# Refining a nanobody against a pterin dehydratase

The target was a 4a-hydroxytetrahydrobiopterin dehydratase from Ignavibacteriota, or possibly one domain of it. All structures and binding outcomes here were computed, not measured.

Target sequence: MSLLDKSELDKYSTEIKGWDFFDKKIFKEFVFKNFSDALSFTLQVGIESEKKDHHPDICLHSWNKVNITLSTHSQGGITKKDIELAKIIDEL

Starting nanobody, 126 residues: QVQLVESGGGSVQAGGSLRLSCAASGNVSSLSVMGWFRQAPGKEREGVAALFVSIDEPYYADSVKGRFTVSLDNAKNTVYLQMNSLKPEDTALYYCAAKLPGKGGLLGEVGVWDYWGQGTQVTVSA

Backbone model:
């Protein structure tokens, strides 16, 4: 699995909507109606991450918000693994 | 809407320090990311630092990591850029920028940012 180059980053940044790309990471904040929905989402992300053996930073904060940060630490940047998991997370 | 006003630019010798300020006014509670860009003569504007406002999480370009610190004063709606160990290569016009949520994209690209300040000049002499 190799780092995404400039043209791939440009392509994926328009393909996966709402994700911010910076400093070798991608970020998205999800907002829910209540704490229960935010906590449920957090756990679902954890389960999907374990299935893919690829683990984001997951931050449940402000009672109804979840920030997801993805990167591929072993490669020092963003890879297709990050993009693929981001797509799965967007569907939950 | 949001207005951004930078201050704190100036001239300093290499190895010195400066602190830039960016005061935000208007509908500031709507902002998701605040950041700093710089543009040296003859070069493209480049991202320097970003701060995700809701989680107070800073990020830095490799060229400034360890030397620059971005921070937020929520009470004053002001983001700061503390610049230490300045080098002649840091000479540039520095811009504050702010971004609304939901748009997404490459934060290093100027086109994804919704609001811009006027810029403040930083000059680092050898």
């Amino acid at each position: 699995m190799s780092l995404l180059d400039k043209s791939e980053l440009d392509k994926y940044s328009t393909e996966i909507k709402g994700w911010d790309f910076f400093d070798k990471k991608i970020f998205k904040e999800f907002v829910f109606k209540n704490f229960s929905d935010a906590l449920s989402f957090t756990l679902q992300v954890g389960i999907e991450s374990e299935k893919k053996d690829h683990h984001p930073d997951i931050c449940l904060h402000s009672w109804n918000k979840v920030n997801i940060t993805l990167s591929t630490h072993s490669q020092g940047g963003i890879t297709k693994k990050d993009i693929e998991l981001a797509k799965i997370i967007d569907e939950l | 809407q949001v207005q951004l006003v930078e201050s704190g630019g100036g001239s300093v010798q290499a190895g010195g320090s400066l602190r830039l300020s960016c005061a935000a006014s208007g509908n500031v509670s709507s902002l998701s990311v605040m950041g700093w860009f710089r543009q040296a003569p003859g070069k493209e504007r480049e991202g320097v630092a970003a701060l995700f406002v809701s989680i107070d999480e800073p990020y830095y370009a490799d060229s400034v990591k360890g030397r620059f610190t971005v921070s937020l004063d929520n009470a004053k709606n002001t983001v700061y850029l503390q610049m230490n160990s300045l080098k002649p290569e840091d000479t540039a016009l520095y811009y504050c920028a702010a971004k609304l949520p939901g748009k997404g994209g490459l934060l290093g690209e100027v086109g994804v940012w919704d609001y811009w300040g006027q810029g403040t000049q930083v000059t680092v002499s050898a």

Each chain is numbered sequentially, without antibody numbering. The nanobody's CDR3 lay along a target strand, with G105 and L107 hydrogen bonding to the backbone of target W19 and F21. Beside them, binder L106 rested against target F21 and helix residues L9, D10 and S13. CDR2 covered the neighbouring sheet, including target F22 and F27. Every swap below was made in the nanobody.

## 1. Y59I, K99Y and G105A

Y59 lay against target F22, K25 and F27, K99 formed a salt bridge with target D20, and G105 paired with the strand. The variant ranked lower than the starting design and had no reliable pose. Lost packing, lost charge or crowding at the strand could each have been responsible.

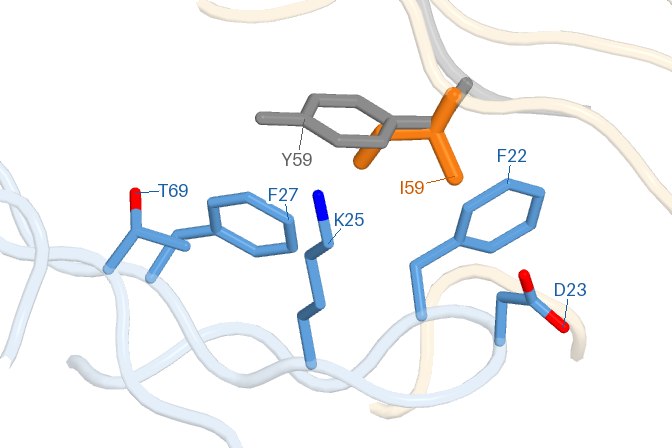
Y59I near target F22, K25 and F27, with the old side chain gray, the new one orange and target residues blue. Dashes in these pictures mark polar contacts in a single prediction; the discussion ignores those that don't recur across predictions.

## 2. G105N and G108V

G105 bonded to target W19 and F21, while G108 only grazed F21 and F22. This pair scored far below the starting design, and its placement was uncertain. Glycine permits close approaches and unusual backbone angles, which either replacement may have prevented.

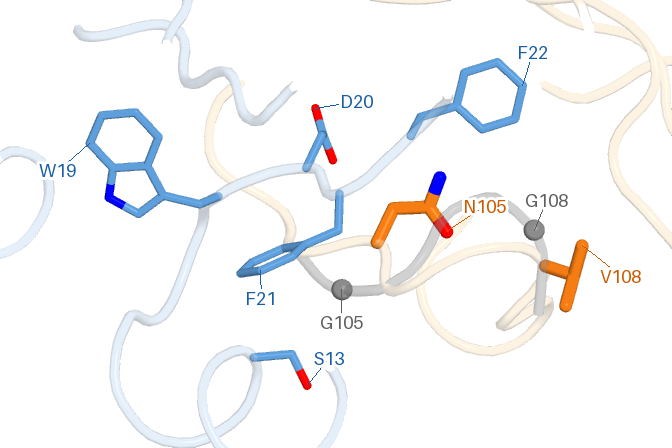
G105N and G108V beside target W19, F21 and F22.

## 3. G102D

G102 in CDR3 made only glancing contact with target G18. The ranking was essentially unchanged, so the starting design stayed. Aspartate also just brushed G18, suggesting that this peripheral position had room for a charged side chain.

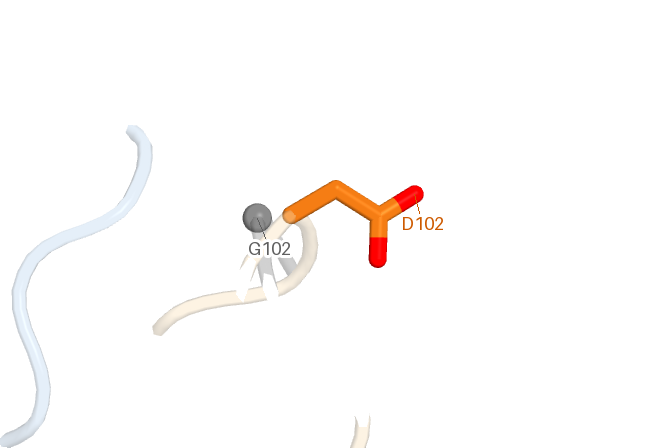
G102D, with no target residue close enough to draw.

## 4. Y59Q and G104L

Y59 covered target F22, K25 and F27, and G104 skimmed G18, W19 and D20. The result was a much poorer predicted binder with no dependable pose. Polar glutamine may have suited the aromatic patch badly, or leucine may have crowded the strand.

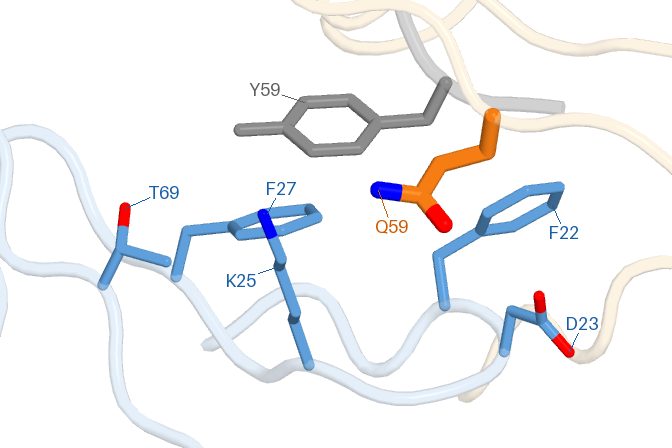
Y59Q near target F22, K25 and F27.

## 5. G105V

This swap changed only the glycine bonded to target W19 and F21. It ranked far lower, and the complex could not be modelled with confidence. Valine's branched side chain probably obstructed the close approach that backbone pairing requires.

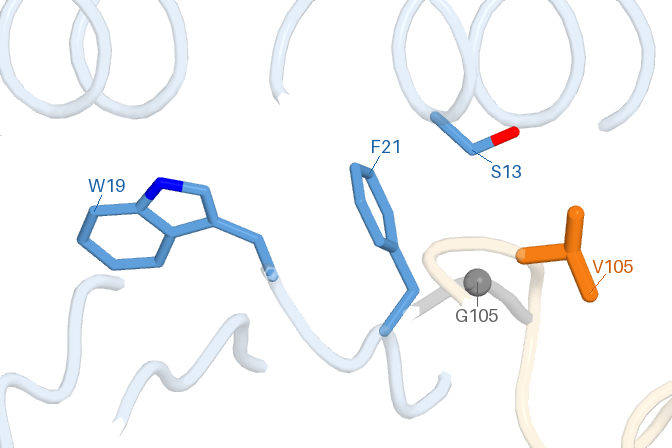
G105V beside target S13, W19 and F21.

## 6. I55M, Y59A and G102D

I55 touched target H61 and N67, Y59 met F22, K25 and F27, and G102 lay at the edge near G18. The variant scored above the starting design and became the running best.

M55 kept isoleucine's partners and also reached target C59. A59 touched F22 and D23, D102 had no lasting contact, and binder L107 stopped packing against F21. Since G102D had been neutral alone, methionine's flexible reach or removal of the bulky tyrosine seemed likelier explanations, though neither was isolated.

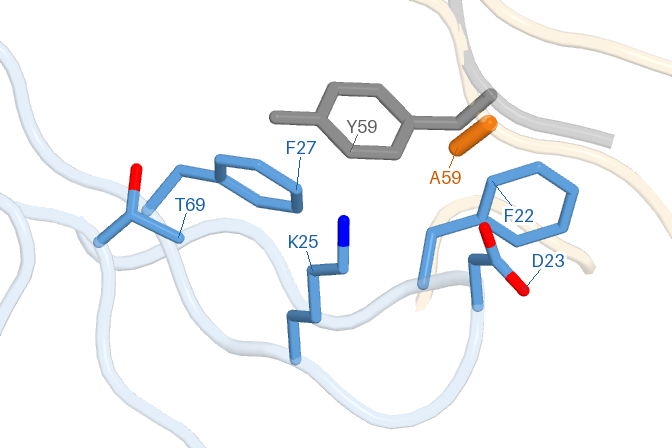
Y59A near target F22, D23, K25 and F27.

## 7. A59V, L107V and E109K

A59 touched target F22 and D23, and L107 lay against D20 and F22. E109 formed a salt bridge with target K6 but sat near the like-charged D10. Together the swaps ranked lower than the running best.

V59 retained only F22, V107 kept leucine's contacts, and K109 paired with D10 instead of K6. Reversing the charge thus traded one salt bridge for another, and the contacts did not clearly explain the decline.

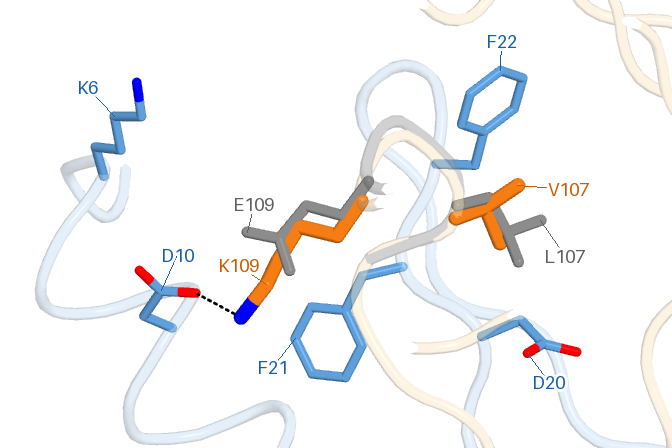
L107V and E109K near target K6, D10, D20, F21 and F22.

## 8. F52G and L106W

F52 rested on target D20 and F27, while L106 sat between the helix and F21. This was a poorer predicted binder than the running best.

G52 lost steady contact. W106 kept L9 and F21 and hydrogen bonded to D10, but lost S13. Although new contacts appeared elsewhere, including binder V33 with target F27, M55 left its whole patch. The cavity or the larger ring may have shifted the nanobody.

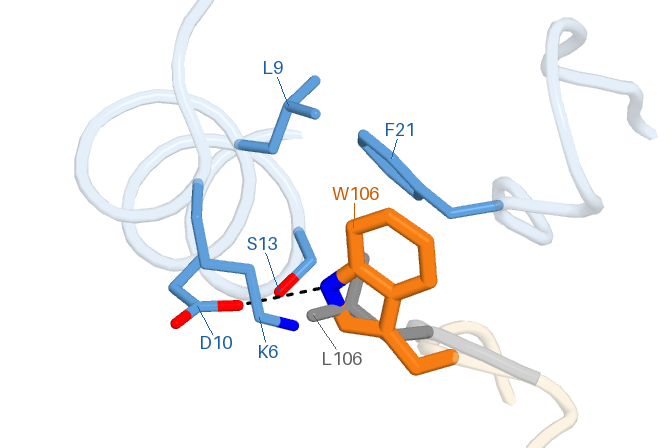
L106W among target L9, D10, S13 and F21.

## 9. V33L and F52L

V33 in CDR1 scarcely reached target D20, and F52 contacted D20 and F27. The pair ranked higher and became the running best.

L33 now pressed against F27, as did binder L107, while L52 merely grazed target N67. Lengthening one side chain while shrinking the other plausibly improved the hydrophobic fit around F27.

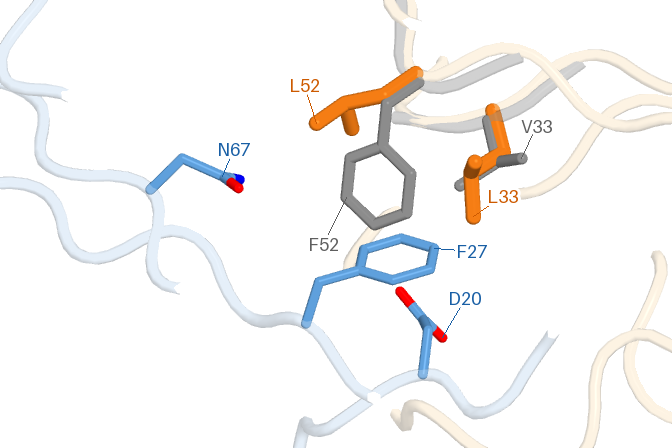
F52L and V33L around target D20, F27 and N67.

## 10. G104Y and G105V

G104 skimmed target G18, W19 and D20, and G105 paired with the strand. The variant scored far below the running best, without a trustworthy pose. G105V had already done similar harm alone, so little could be learned about the tyrosine.

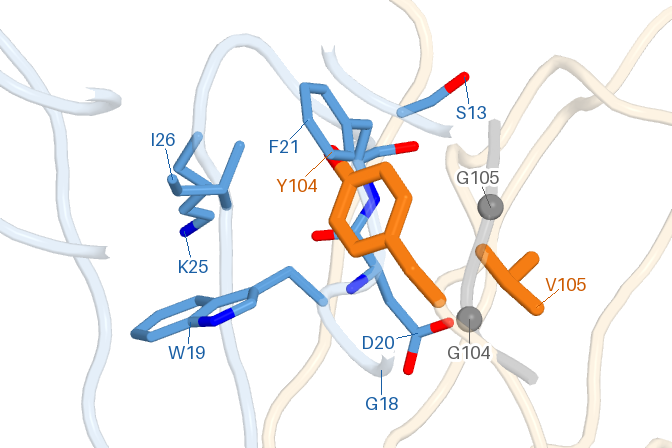
G104Y and G105V laid onto the earlier design's pose, near target G18, W19, D20 and F21.

## 11. S54T and G104P

S54 hydrogen bonded to target E29, and G104 lay lightly against G18, W19 and D20. The design ranked much lower, and no convincing pose emerged. Threonine retains a hydroxyl, so the likelier culprit was proline constraining the backbone next to G105.

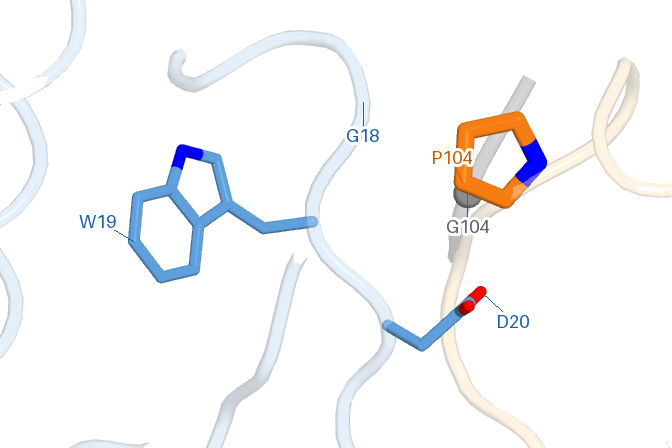
G104P beside target G18, W19 and D20.

## 12. A59S and L107F

A59 touched target F22 and D23. L107 nestled against D20, F22 and F27 while its backbone bonded to F21. Swapping both gave a far poorer predicted binder of uncertain placement. Phenylalanine may have overfilled the space, although serine's added polarity could also have mattered.

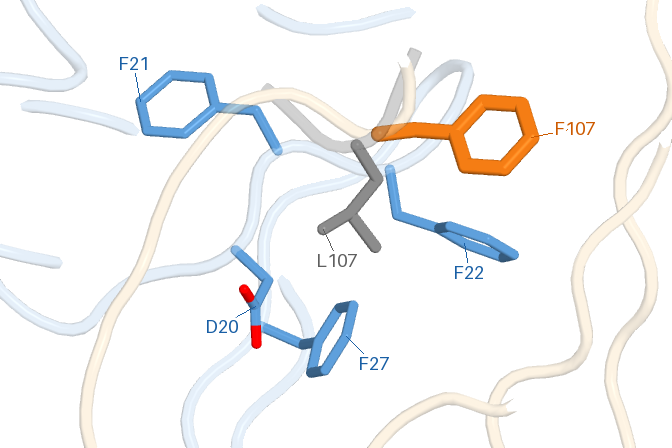
L107F near target D20, F21, F22 and F27.

## 13. L33D

L33 lay against the ring of target F27. Aspartate here scored far below leucine and left the pose unresolved. It probably removed hydrophobic packing while burying a negative charge near target D20.

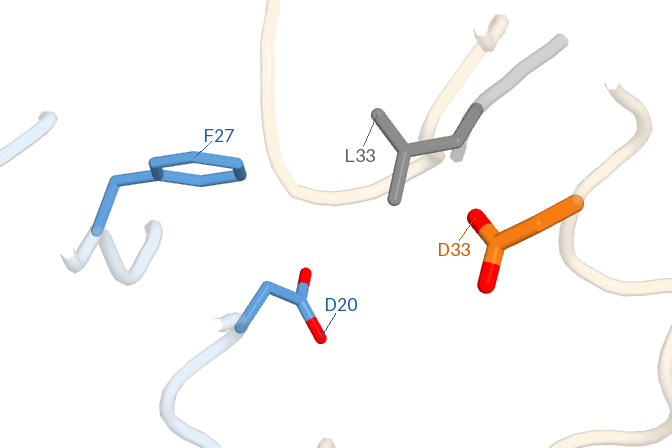
L33D near target D20 and F27.

## 14. L107K

L107 filled the space by target D20, F22 and F27. The lysine variant ranked far lower, with no reliable pose. Pairing with D20 might have seemed possible, but the cost of burying a charge among aromatic rings likely dominated.

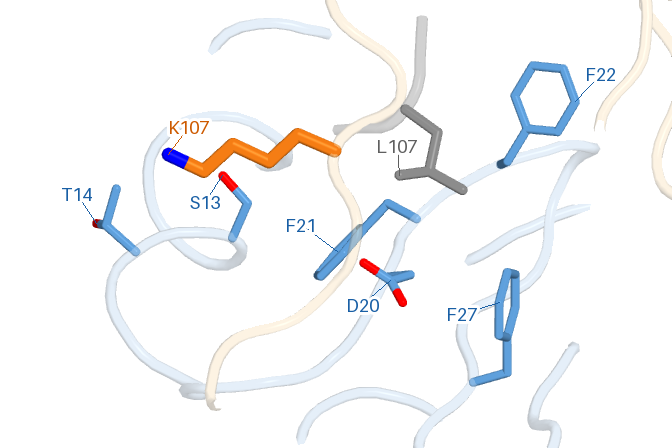
L107K laid onto the earlier design's pose, near target D20, F22 and F27.

## 15. P58L and A59L

P58 only brushed target K25, and A59 touched F22 and D23. This variant scored above the running best and replaced it.

L58 made no steady contact, but L59 spanned F22 and F27. Binder L52 also reached F27 and E57 formed a salt bridge with target K25, while A50 left F22. Leucine at 59 seemed to cover the aromatic patch more fully than alanine.

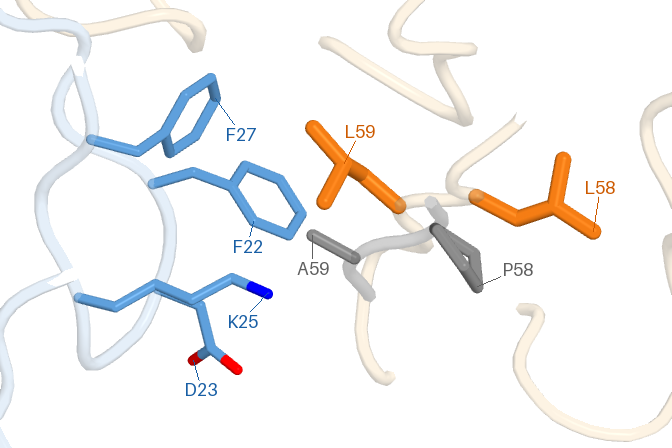
A59L and P58L near target F22, D23, K25 and F27.

## 16. L58P

L58 had no persistent target partner, and this swap restored the original proline. It ranked higher and was kept. P58 had no steady contact either, so the gain may have come from a stiffer CDR2. The reversal also isolated A59L as a favorable change relative to variant 9.

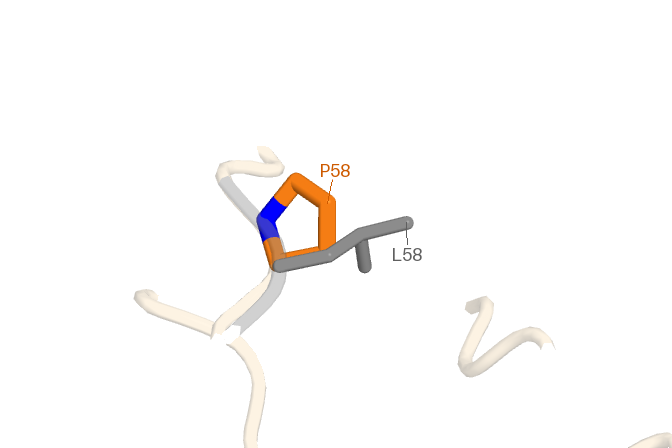
L58P, with no target residue near enough to show.

## What this target wants

Variant 16 was the overall best, carrying V33L, F52L, I55M, Y59L and G102D. It ranked far higher than the start, with a confidently predicted interface.

Final sequence: QVQLVESGGGSVQAGGSLRLSCAASGNVSSLSLMGWFRQAPGKEREGVAALLVSMDEPLYADSVKGRFTVSLDNAKNTVYLQMNSLKPEDTALYYCAAKLPDKGGLLGEVGVWDYWGQGTQVTVSA

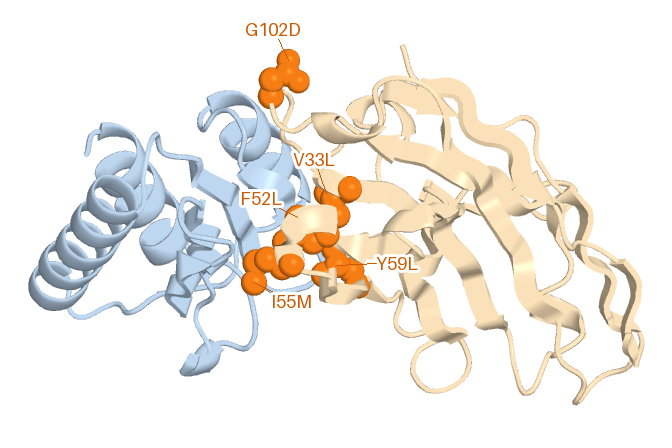
The final complex, with the target pale blue, the binder pale orange and side chains changed from the start as orange spheres.

The predictions favor a CDR3 that pairs backbone to backbone with target W19 and F21. That means keeping glycine at binder 105, and probably at 104 and 108, although those were changed only in combinations.

Around target F22 and F27, they favor medium-sized hydrophobic side chains, with leucine at binder 33, 52, 59 and 107. L33 appeared useful even though it was not among the final model's main contacts. Binder L106 fitted against the helix, M55 reached target C59, H61 and N67, and proline was preferred at 58.

The final model also retained polar links from binder S54, K65, K99 and E109 to target E29, D23, D20 and K6, respectively, though none was tested alone. Charge was tolerated at the peripheral position 102. The clearest things to avoid are aspartate at 33, lysine at 107 and added bulk at 105.